Antibody swaps against a cytochrome b5 heme-binding domain

The target was a cytochrome b5 heme-binding domain-containing protein from Rhabditida: MTNEKYFSIDEVNLHKYPDDIWLIKDGKVYNLTCYYKSHPGGDAMLKYAGKDISIVINNVVAHGFSREFIENKLSELYIGKIK

The starting antibody Fv, numbered sequentially along each chain, was: VH: QVQLQESGPGLVKPSETLSLTCTVSGGSISSSSYSWGWIRQPPGKGLEWIGSIYSSGNTLYNPSLKSRVTISVDTSKNQFSLKMNSMTAADTAVYYCARDYGGDEFDLFAFLGSYFDYWGQGTLVTVSS VL: QSALTQPPSVSGAPGQRVAISCTGSSANTGGLYLIHWYQQLPRTAPKLLIYGDSKRPSGVPDRFSGSQSGTSASLVITGLQPEDEADYFCQSFDTISLAQVFGTGTKVTVL

Predicted structure:
Amino acid sequence: MTNEKYFSIDEVNLHKYPDDIWLIKDGKVYNLTCYYKSHPGGDAMLKYAGKDISIVINNVVAHGFSREFIENKLSELYIGKIK
Amino acid sequence: QVQLQESGPGLVKPSETLSLTCTVSGGSISSSSYSWGWIRQPPGKGLEWIGSIYSSGNTLYNPSLKSRVTISVDTSKNQFSLKMNSMTAADTAVYYCARDYGGDEFDLFAFLGSYFDYWGQGTLVTVSS
Amino acid sequence: QSALTQPPSVSGAPGQRVAISCTGSSANTGGLYLIHWYQQLPRTAPKLLIYGDSKRPSGVPDRFSGSQSGTSASLVITGLQPEDEADYFCQSFDTISLAQVFGTGTKVTVL
Repeated sequence: MTNEKYFSIDEVNLHKYPDDIWLIKDGKVYNLTCYYKSHPGGDAMLKYAGKDISIVINNVVAHGFSREFIENKLSELYIGKIK
Repeated sequence: QVQLQESGPGLVKPSETLSLTCTVSGGSISSSSYSWGWIRQPPGKGLEWIGSIYSSGNTLYNPSLKSRVTISVDTSKNQFSLKMNSMTAADTAVYYCARDYGGDEFDLFAFLGSYFDYWGQGTLVTVSS
Repeated sequence: QSALTQPPSVSGAPGQRVAISCTGSSANTGGLYLIHWYQQLPRTAPKLLIYGDSKRPSGVPDRFSGSQSGTSASLVITGLQPEDEADYFCQSFDTISLAQVFGTGTKVTVL
């Protein structure tokens, strides 16, 4: 990852459909589209599609896993930062 | 069709430990689409989620009960279990096991939209003084 | 304790429409995630009635419908029938309390 891609919040908000899902967490942008198609609870993801989920994720570190594990999972889906 | 059945004692003395088992039939407890939950209902009152477990053994507990609850799974027997320590009269309730649809434990969103699609018939547990 | 408040009871005559609200009680800005609804007939286990705010499982009549806006959700029963007399509970994951939370429950009485 030698070049950072930057997005506006408005640009991320356009990616809120089942075939095109982006999320924001802690100023970083993630593409969850492929994850959504295989995810049994896809409706839950869609509710936050195109939005910042930082508070939700930070409050829900009780998945039985460390914050580090959750951040590593997200890193696989990283596509850039918010401007 | 998936069926869940609670088993265990219906009477527990104050300060003792409740131990319940849920047996799953008609489906595998190891499915990646589900976690397995315990919910209780005091007579004439509402529902309280106790906790849920994934087939891996990872658990999520109601924070209000976490200090005295342990949920475990035995995939070889297609069963999961509840232990609740330090029982009091306030713990008298019907205890249900249920299947929780919402994905696996590695899914950031596994339980944000999860729901309980199949329930056991419930077992009344009375804490006698 | 419960973050989801429902009216204790609603009633209607056969054929009428009743609505049951389900409202987040704490940190309204924390919001409700997806709302699910359960029907509990007397002395039976709860049964899934509505999931994902508005979806019906196979076998649930279309006179039951659900919707959600912000921290509030609604279950509507149209064409009310005697067999609809039951307790109804909403449920959601509460991101503030970090728990699966059931609503306080609503008894529907058919007059």

All structures here were computed rather than measured, so every effect on binding is a prediction.

1. The first candidate carried light-chain D53Y, in CDR-L2, where Asp53 formed a salt bridge with the target's Lys47. Computed binding went down, and the starting design remained the running best. The variant could not be placed reliably on the target, so its contacts were unknown, but losing the negative charge opposite the lysine was a likely cause.

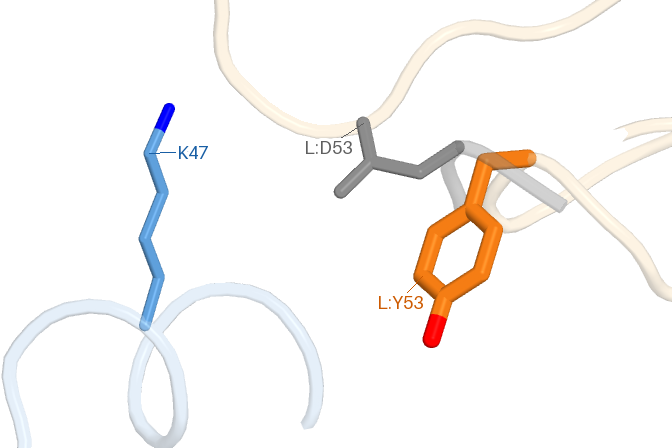
Light-chain D53Y, with the old side chain in gray, the new one in orange and the target's Lys47 in blue. The close-ups each come from a single predicted structure, whose polar contacts are dashed; the text counts only contacts that most of the models share.

2. Next came two swaps in CDR-H3, heavy-chain F106W and F111Y. Phe106 lay against the target's Phe69, and Phe111 against its His63. Predicted affinity was about the same, and neither swap was kept. Trp106 reached target Phe65 as well as Phe69, while Tyr111 only grazed His63 and heavy-chain Leu112 lost target Val60. The gains and losses may have cancelled.

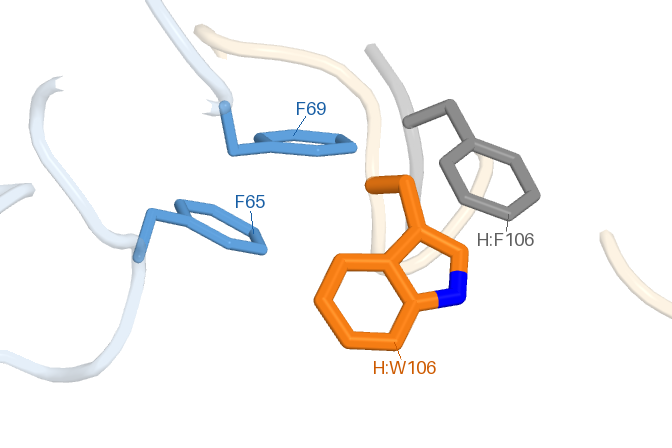
Heavy-chain F106W beside the target's Phe65 and Phe69.

3. Light-chain D53S put a serine in place of the aspartate that paired with target Lys47. Predicted affinity was lower, so Asp53 stayed. Again, no dependable structure of the complex emerged. With a small polar residue and a large aromatic one both falling short, the missing charge was a likelier explanation than size.

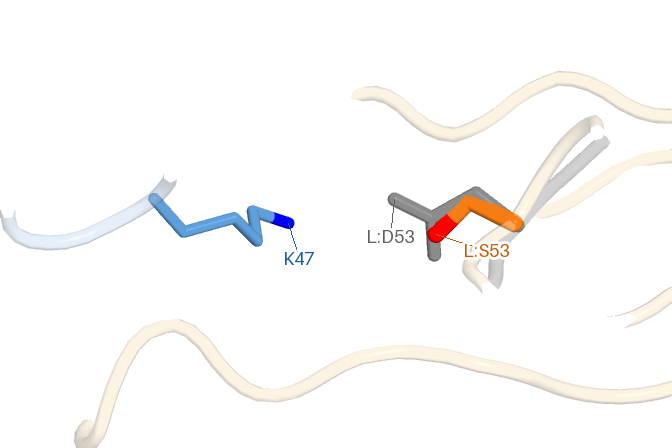
Light-chain D53S with the target's Lys47.

4. This candidate combined heavy-chain N58L, in CDR-H2, with light-chain Y33I, in CDR-L1. Asn58 had no consistent partner on the target, and Tyr33 rested on target Tyr48. Computed binding went up, making this the running best. Leu58 now met target Phe65, and Ile33 touched both Ala44 and Tyr48, although heavy-chain Phe111 and Leu112 lost target His63 and Val60, respectively. A new hydrophobic contact with Phe65 plausibly helped, but the effects of the two swaps could not be separated.

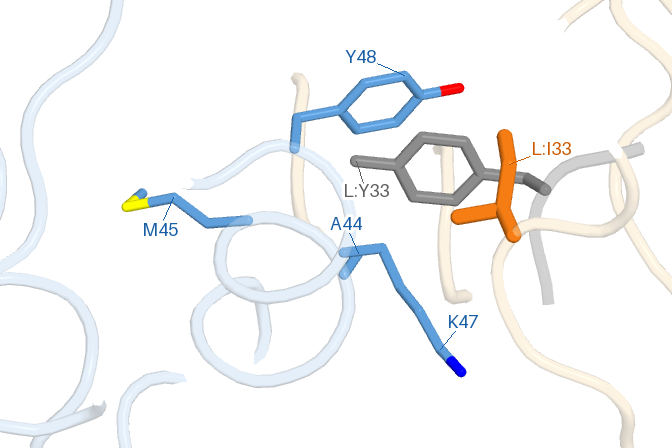
Light-chain Y33I among the target's Ala44, Met45, Lys47 and Tyr48.

5. Heavy-chain G102F, at a CDR-H3 glycine with no regular contact, came with light-chain I33S, at the isoleucine touching target Ala44 and Tyr48. The pair sent computed binding down and was dropped. Phe102 merely brushed target Phe65, as Ser33 did Lys47. Nearby contacts shifted too: heavy-chain Leu108, for example, lost target Ile57 and gained a backbone hydrogen bond to Tyr35. Serine may have been too small to cover Tyr48, or replacing the flexible glycine may have disturbed CDR-H3.

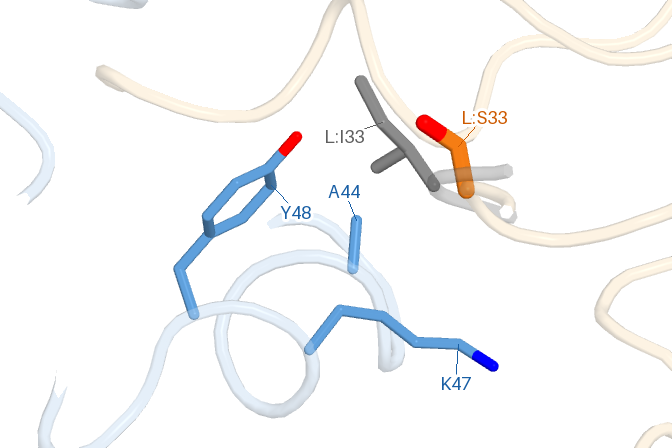
Light-chain I33S near the target's Ala44, Lys47 and Tyr48.

6. Heavy-chain D104N and F111I both fell in CDR-H3. Asp104 made no lasting contact, while Phe111 by now lay against target Phe65. Predicted affinity was higher, and both swaps entered the running best. Asn104 still had no settled partner, and Ile111 kept Phe65. Elsewhere, heavy-chain Tyr54 gained a contact with Phe65, and heavy-chain Leu112 one with target Tyr48. The smaller isoleucine may have let its neighbors settle closer, though removing a negative charge could also have mattered.

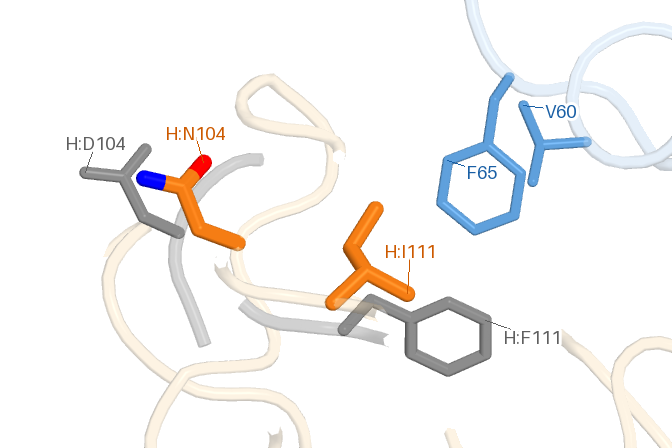
Heavy-chain F111I and D104N with the target's Val60 and Phe65.

7. In CDR-L3, light-chain S97E was tried with L98Y. Ser97 made a backbone hydrogen bond to target His63, and Leu98 sat against target Asn59, Val60 and His63. Computed binding went down, leaving the running best unchanged. Tyr98 kept those partners and added Phe65, but Glu97 hardly reached His63. Heavy-chain Leu60 also lost His63, and light-chain Thr95 lost target Val56. The added aromatic contact apparently did not offset the disruption around it.

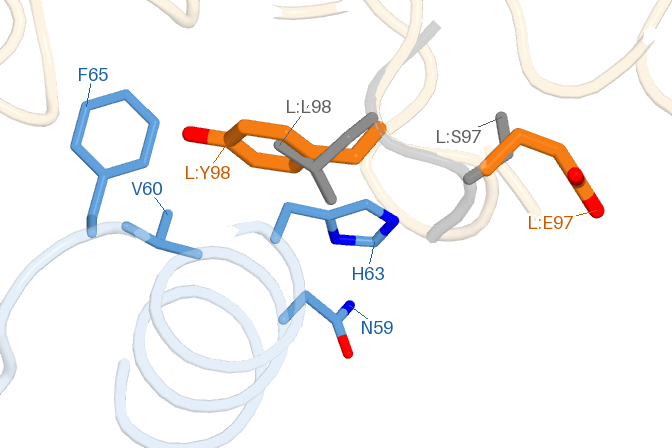
Light-chain L98Y and S97E beside the target's Asn59, Val60, His63 and Phe65.

8. Two leucines were exchanged in heavy-chain L112G and light-chain L98K. Leu112 had touched the target's Tyr48 and Val56, and Leu98 its Asn59, Val60 and His63. Predicted affinity was far lower, and both leucines were retained. The variant's position on the target was uncertain. One swap removed a hydrophobic side chain and the other replaced one with a charge, so either could have undermined the fit.

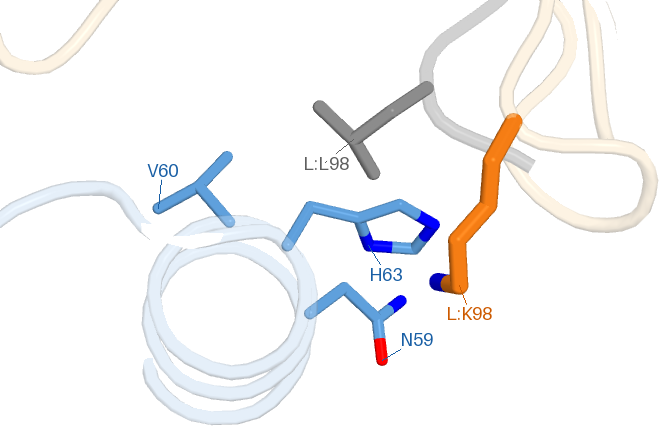
Light-chain L98K, laid onto the earlier design's pose, with the target's Asn59, Val60 and His63.

9. Light-chain L34Y changed a CDR-L1 leucine that lay along the target helix bearing Asp43, Ala44 and Lys47. Computed binding went down, and the swap was discarded. Tyr34 kept all of those contacts and even added hydrogen bonds to the backbone of Asp43 and Ala44. The contacts therefore did not explain the result, a reminder that extra hydrogen bonds need not improve a prediction.

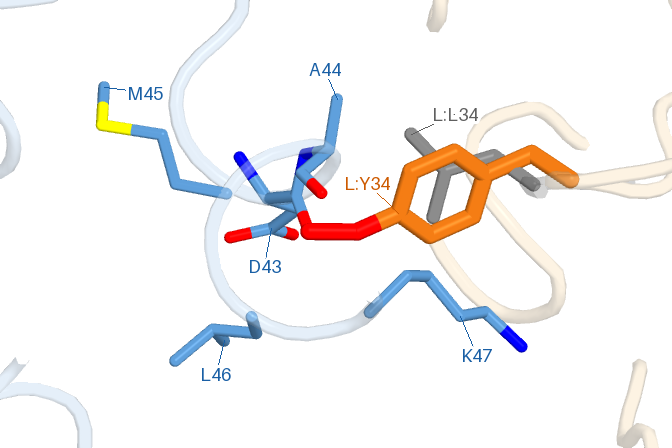
Light-chain L34Y alongside the target stretch from Asp43 to Lys47.

10. Heavy-chain F109W enlarged a CDR-H3 ring surrounded by the target's Leu23, Leu32, Gly41, Ala44, Met45 and Ile53. With this single swap, predicted affinity was higher, and the candidate became the running best. Trp109 gave up Gly41, reached target Tyr35 and held the rest. The larger indole probably filled this mostly hydrophobic pocket more completely, while gaining an aromatic neighbor.

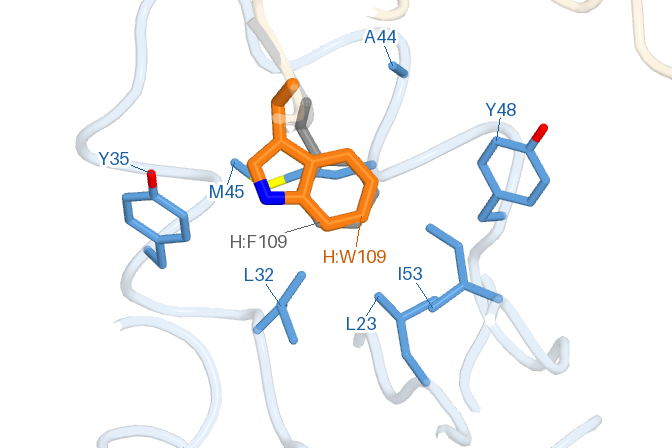
Heavy-chain F109W among the target's Leu23, Leu32, Tyr35, Ala44, Met45, Tyr48 and Ile53.

11. Light-chain L34P and L98P put prolines into two loops. Leu34 contacted the target's Asp43, Ala44 and Lys47, and Leu98 now spanned its Asn59, Val60, His63 and Phe65. Computed binding went down sharply, and neither proline was kept. Pro34 held the same partners, but Pro98 retained only His63, and light-chain Ile33 lost Ala44 and Lys47. Proline is short and restricts the backbone, so both lost coverage and altered loop shapes may have contributed.

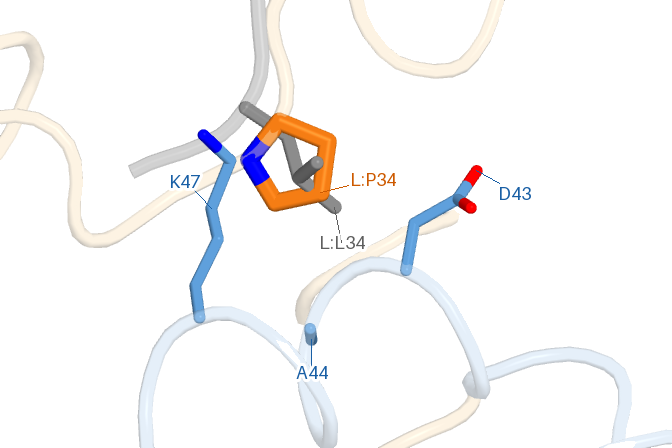
Light-chain L34P with the target's Asp43, Ala44 and Lys47.

12. Light-chain L98M was a lone swap at the leucine covering target Asn59, Val60, His63 and Phe65. Predicted affinity scarcely moved, and the running best kept its leucine. Met98 touched the same residues, although the backbone hydrogen bond from light-chain Ser97 to His63 disappeared. The site seemed to tolerate another nonpolar side chain of similar size.

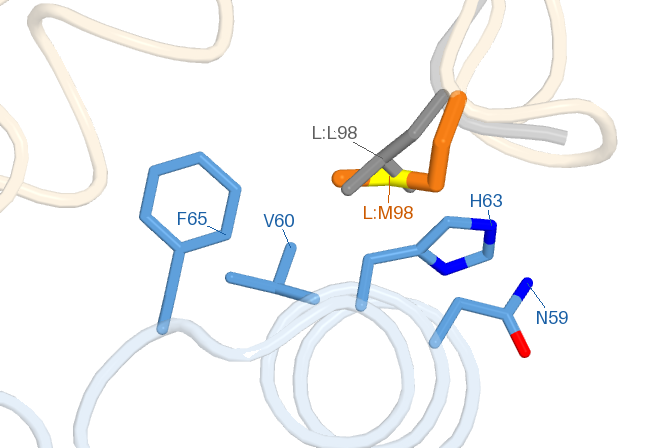
Light-chain L98M next to the target's Asn59, Val60, His63 and Phe65.

13. The next candidate joined heavy-chain G113Q to light-chain L98R. Gly113, in CDR-H3, only skimmed target Ala44, whereas Leu98 lay across target Asn59, Val60, His63 and Phe65. Predicted affinity came out much lower, and the pair was set aside. No trustworthy arrangement of the complex was found. Crowding by the glutamine or the charge of the arginine could have been responsible, and this candidate could not distinguish them.

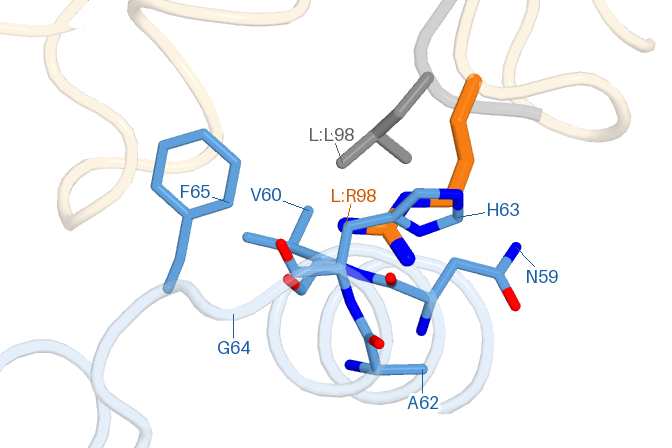
Light-chain L98R, overlaid on the earlier design's pose, near the target's Asn59, Val60, Ala62, His63, Gly64 and Phe65.

14. Light-chain L98R was then made by itself, at the same contact with target Asn59, Val60, His63 and Phe65. Computed binding went far down, so Leu98 stayed. The binding geometry was again unresolved, but arginine alone was evidently enough for a large loss. Since methionine had been tolerated, the likely problem was a long, charged side chain at a largely nonpolar contact, where it would have to shed water without an acidic partner.

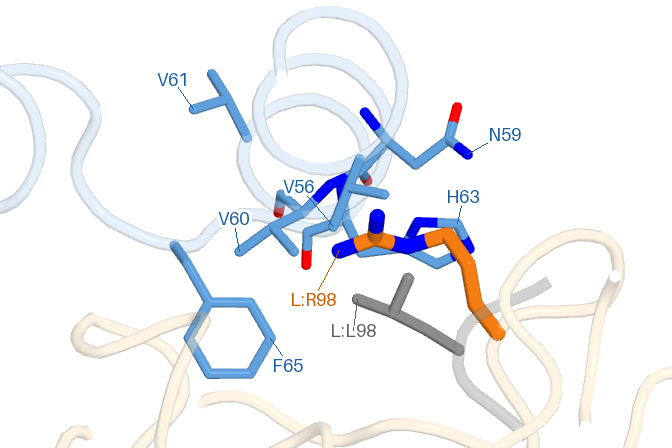
Light-chain L98R, placed on the earlier design's pose, with the target's Val56, Asn59, Val60, Val61, His63 and Phe65.

15. Heavy-chain D107I and light-chain T95R changed two polar residues. Asp107, in CDR-H3, hydrogen-bonded to target His39. Thr95, in CDR-L3, hydrogen-bonded to target Tyr48, touched Val56 and made a backbone hydrogen bond to Asn59. The result was a far lower predicted affinity, and neither swap was carried forward. The new contacts could not be assigned with confidence. Isoleucine's side chain cannot hydrogen-bond and arginine is much bulkier than threonine, so either change may have been costly.

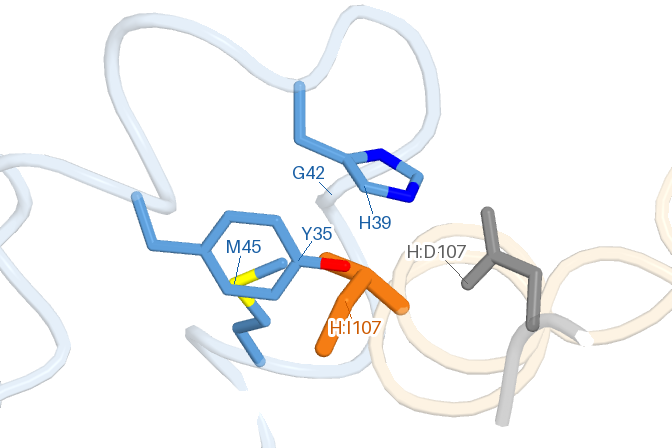
Heavy-chain D107I, laid onto the earlier design's pose, beside the target's Tyr35, His39, Gly42 and Met45.

16. Heavy-chain L112M replaced a CDR-H3 leucine resting on target Val56. Computed binding went down steeply, and the running best stood. Met112 lay against target Tyr48 instead. Heavy-chain Leu108 lost target Ile70, and both heavy-chain Leu60 and light-chain Ser97 lost their hold on target His63. Leucine's branched shape may have helped seat the wider interface. The same exchange had been neutral at light-chain position 98, so its effect depended on the surroundings.

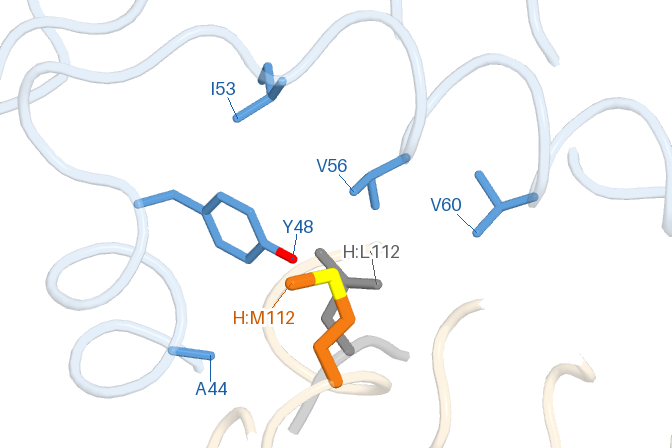
Heavy-chain L112M among the target's Ala44, Tyr48, Ile53, Val56 and Val60.

17. Light-chain I33H was paired with light-chain F93L. Ile33 at this stage touched target Ala44, Lys47 and Tyr48, while Phe93, in CDR-L3, had no persistent contact. Predicted affinity was higher, and the running best took both swaps. His33 contacted only Tyr48, Leu93 still lacked a regular partner, and light-chain Lys55 gained close contact with target Asp43. A compact polar ring may have suited Tyr48, or Leu93 may have adjusted the loops indirectly. The contacts did not settle the matter.

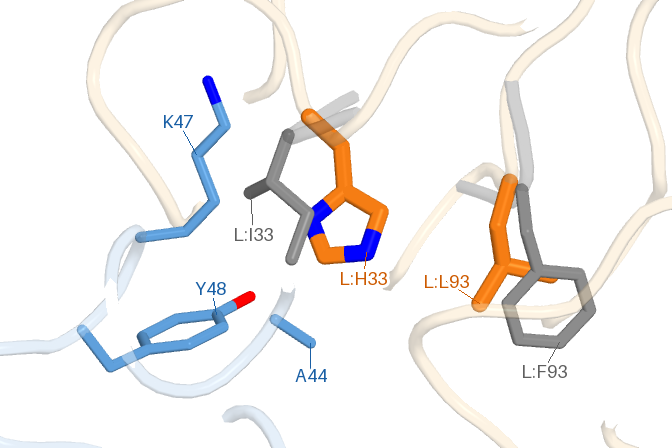
Light-chain I33H and F93L with the target's Ala44, Lys47 and Tyr48.

18. Heavy-chain Y101F and L108S were both in CDR-H3. Tyr101 made only glancing contact with target Pro40, while Leu108 nestled among target Ile57, Val60 and Ile70. Computed binding went down by a wide margin, and the swaps were rejected. Phe101 still just brushed Pro40, and Ser108 lost Ile57. Heavy-chain Trp109 also shifted its contacts, leaving target Ala44 and gaining His39 and Ile70. A small polar serine in a hydrophobic cluster seemed the likelier problem, although neither swap was tested alone.

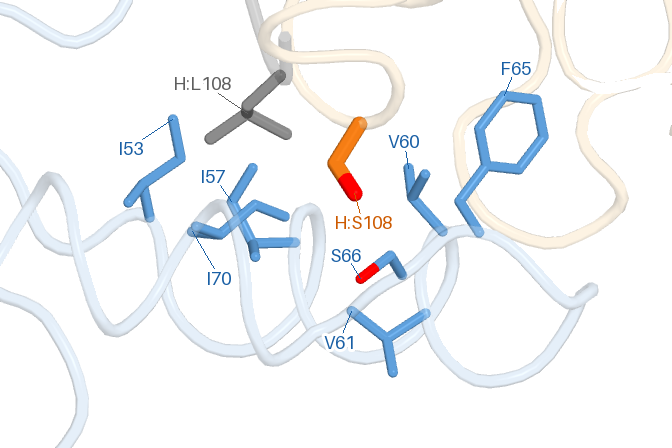
Heavy-chain L108S with nearby target residues, including Ile57, Val60 and Ile70.

The best design overall was candidate 17, with a predicted affinity far higher than that of the start and a confidently modelled interface. It carried heavy-chain N58L, D104N, F109W and F111I, along with light-chain Y33H (by way of isoleucine) and F93L.

Its sequence was: VH: QVQLQESGPGLVKPSETLSLTCTVSGGSISSSSYSWGWIRQPPGKGLEWIGSIYSSGLTLYNPSLKSRVTISVDTSKNQFSLKMNSMTAADTAVYYCARDYGGNEFDLWAILGSYFDYWGQGTLVTVSS VL: QSALTQPPSVSGAPGQRVAISCTGSSANTGGLHLIHWYQQLPRTAPKLLIYGDSKRPSGVPDRFSGSQSGTSASLVITGLQPEDEADYFCQSLDTISLAQVFGTGTKVTVL

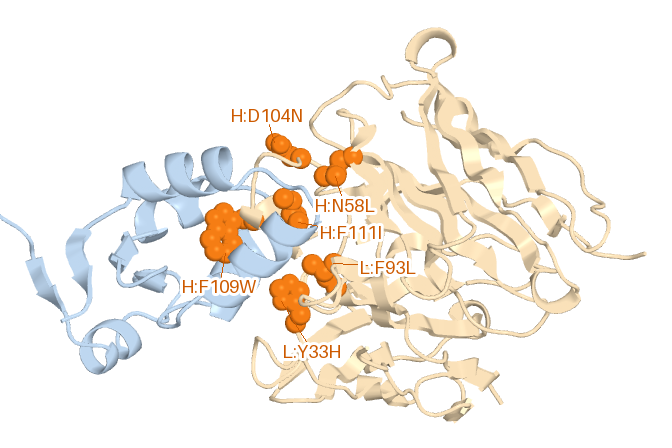
The whole final complex, with the target in pale blue, the binder in pale orange and the side chains that differ from the start as orange spheres.

Against this target, the predictions favored a hydrophobic center supplied by CDR-H3. Heavy-chain position 109 preferred tryptophan to phenylalanine in the pocket lined by target Leu23, Leu32, Tyr35, Met45 and Ile53, the only gain traced to a single swap. Beside it, leucines suited heavy-chain position 112, against target Val56, and probably position 108, against Ile57, Val60 and Ile70. The target patch around His63 and Phe65 was covered by heavy-chain Tyr54, Leu58, Leu60 and Ile111, together with a medium-sized nonpolar residue, leucine or methionine, at light-chain position 98.

Around that center, the predictions favored matched polar partners, most clearly light-chain Asp53 opposite target Lys47. The best design also paired light-chain Lys55 with target Asp43, heavy-chain Asp107 with target His39 and light-chain His33 with target Tyr48, and kept backbone hydrogen bonds from CDR-L3 to target Asn59 and His63, though none of these was tested in isolation.

The clearest things to avoid were removing the charge at light-chain position 53, tyrosine at light-chain 34, arginine at light-chain 98 and methionine at heavy-chain 112. Paired swaps also cautioned against prolines in the contacting light-chain loops, and against trading interface leucines for glycine, serine or lysine. Overall, the predictions favored nonpolar side chains of well-matched shape, with the surrounding salt bridges and hydrogen bonds left intact.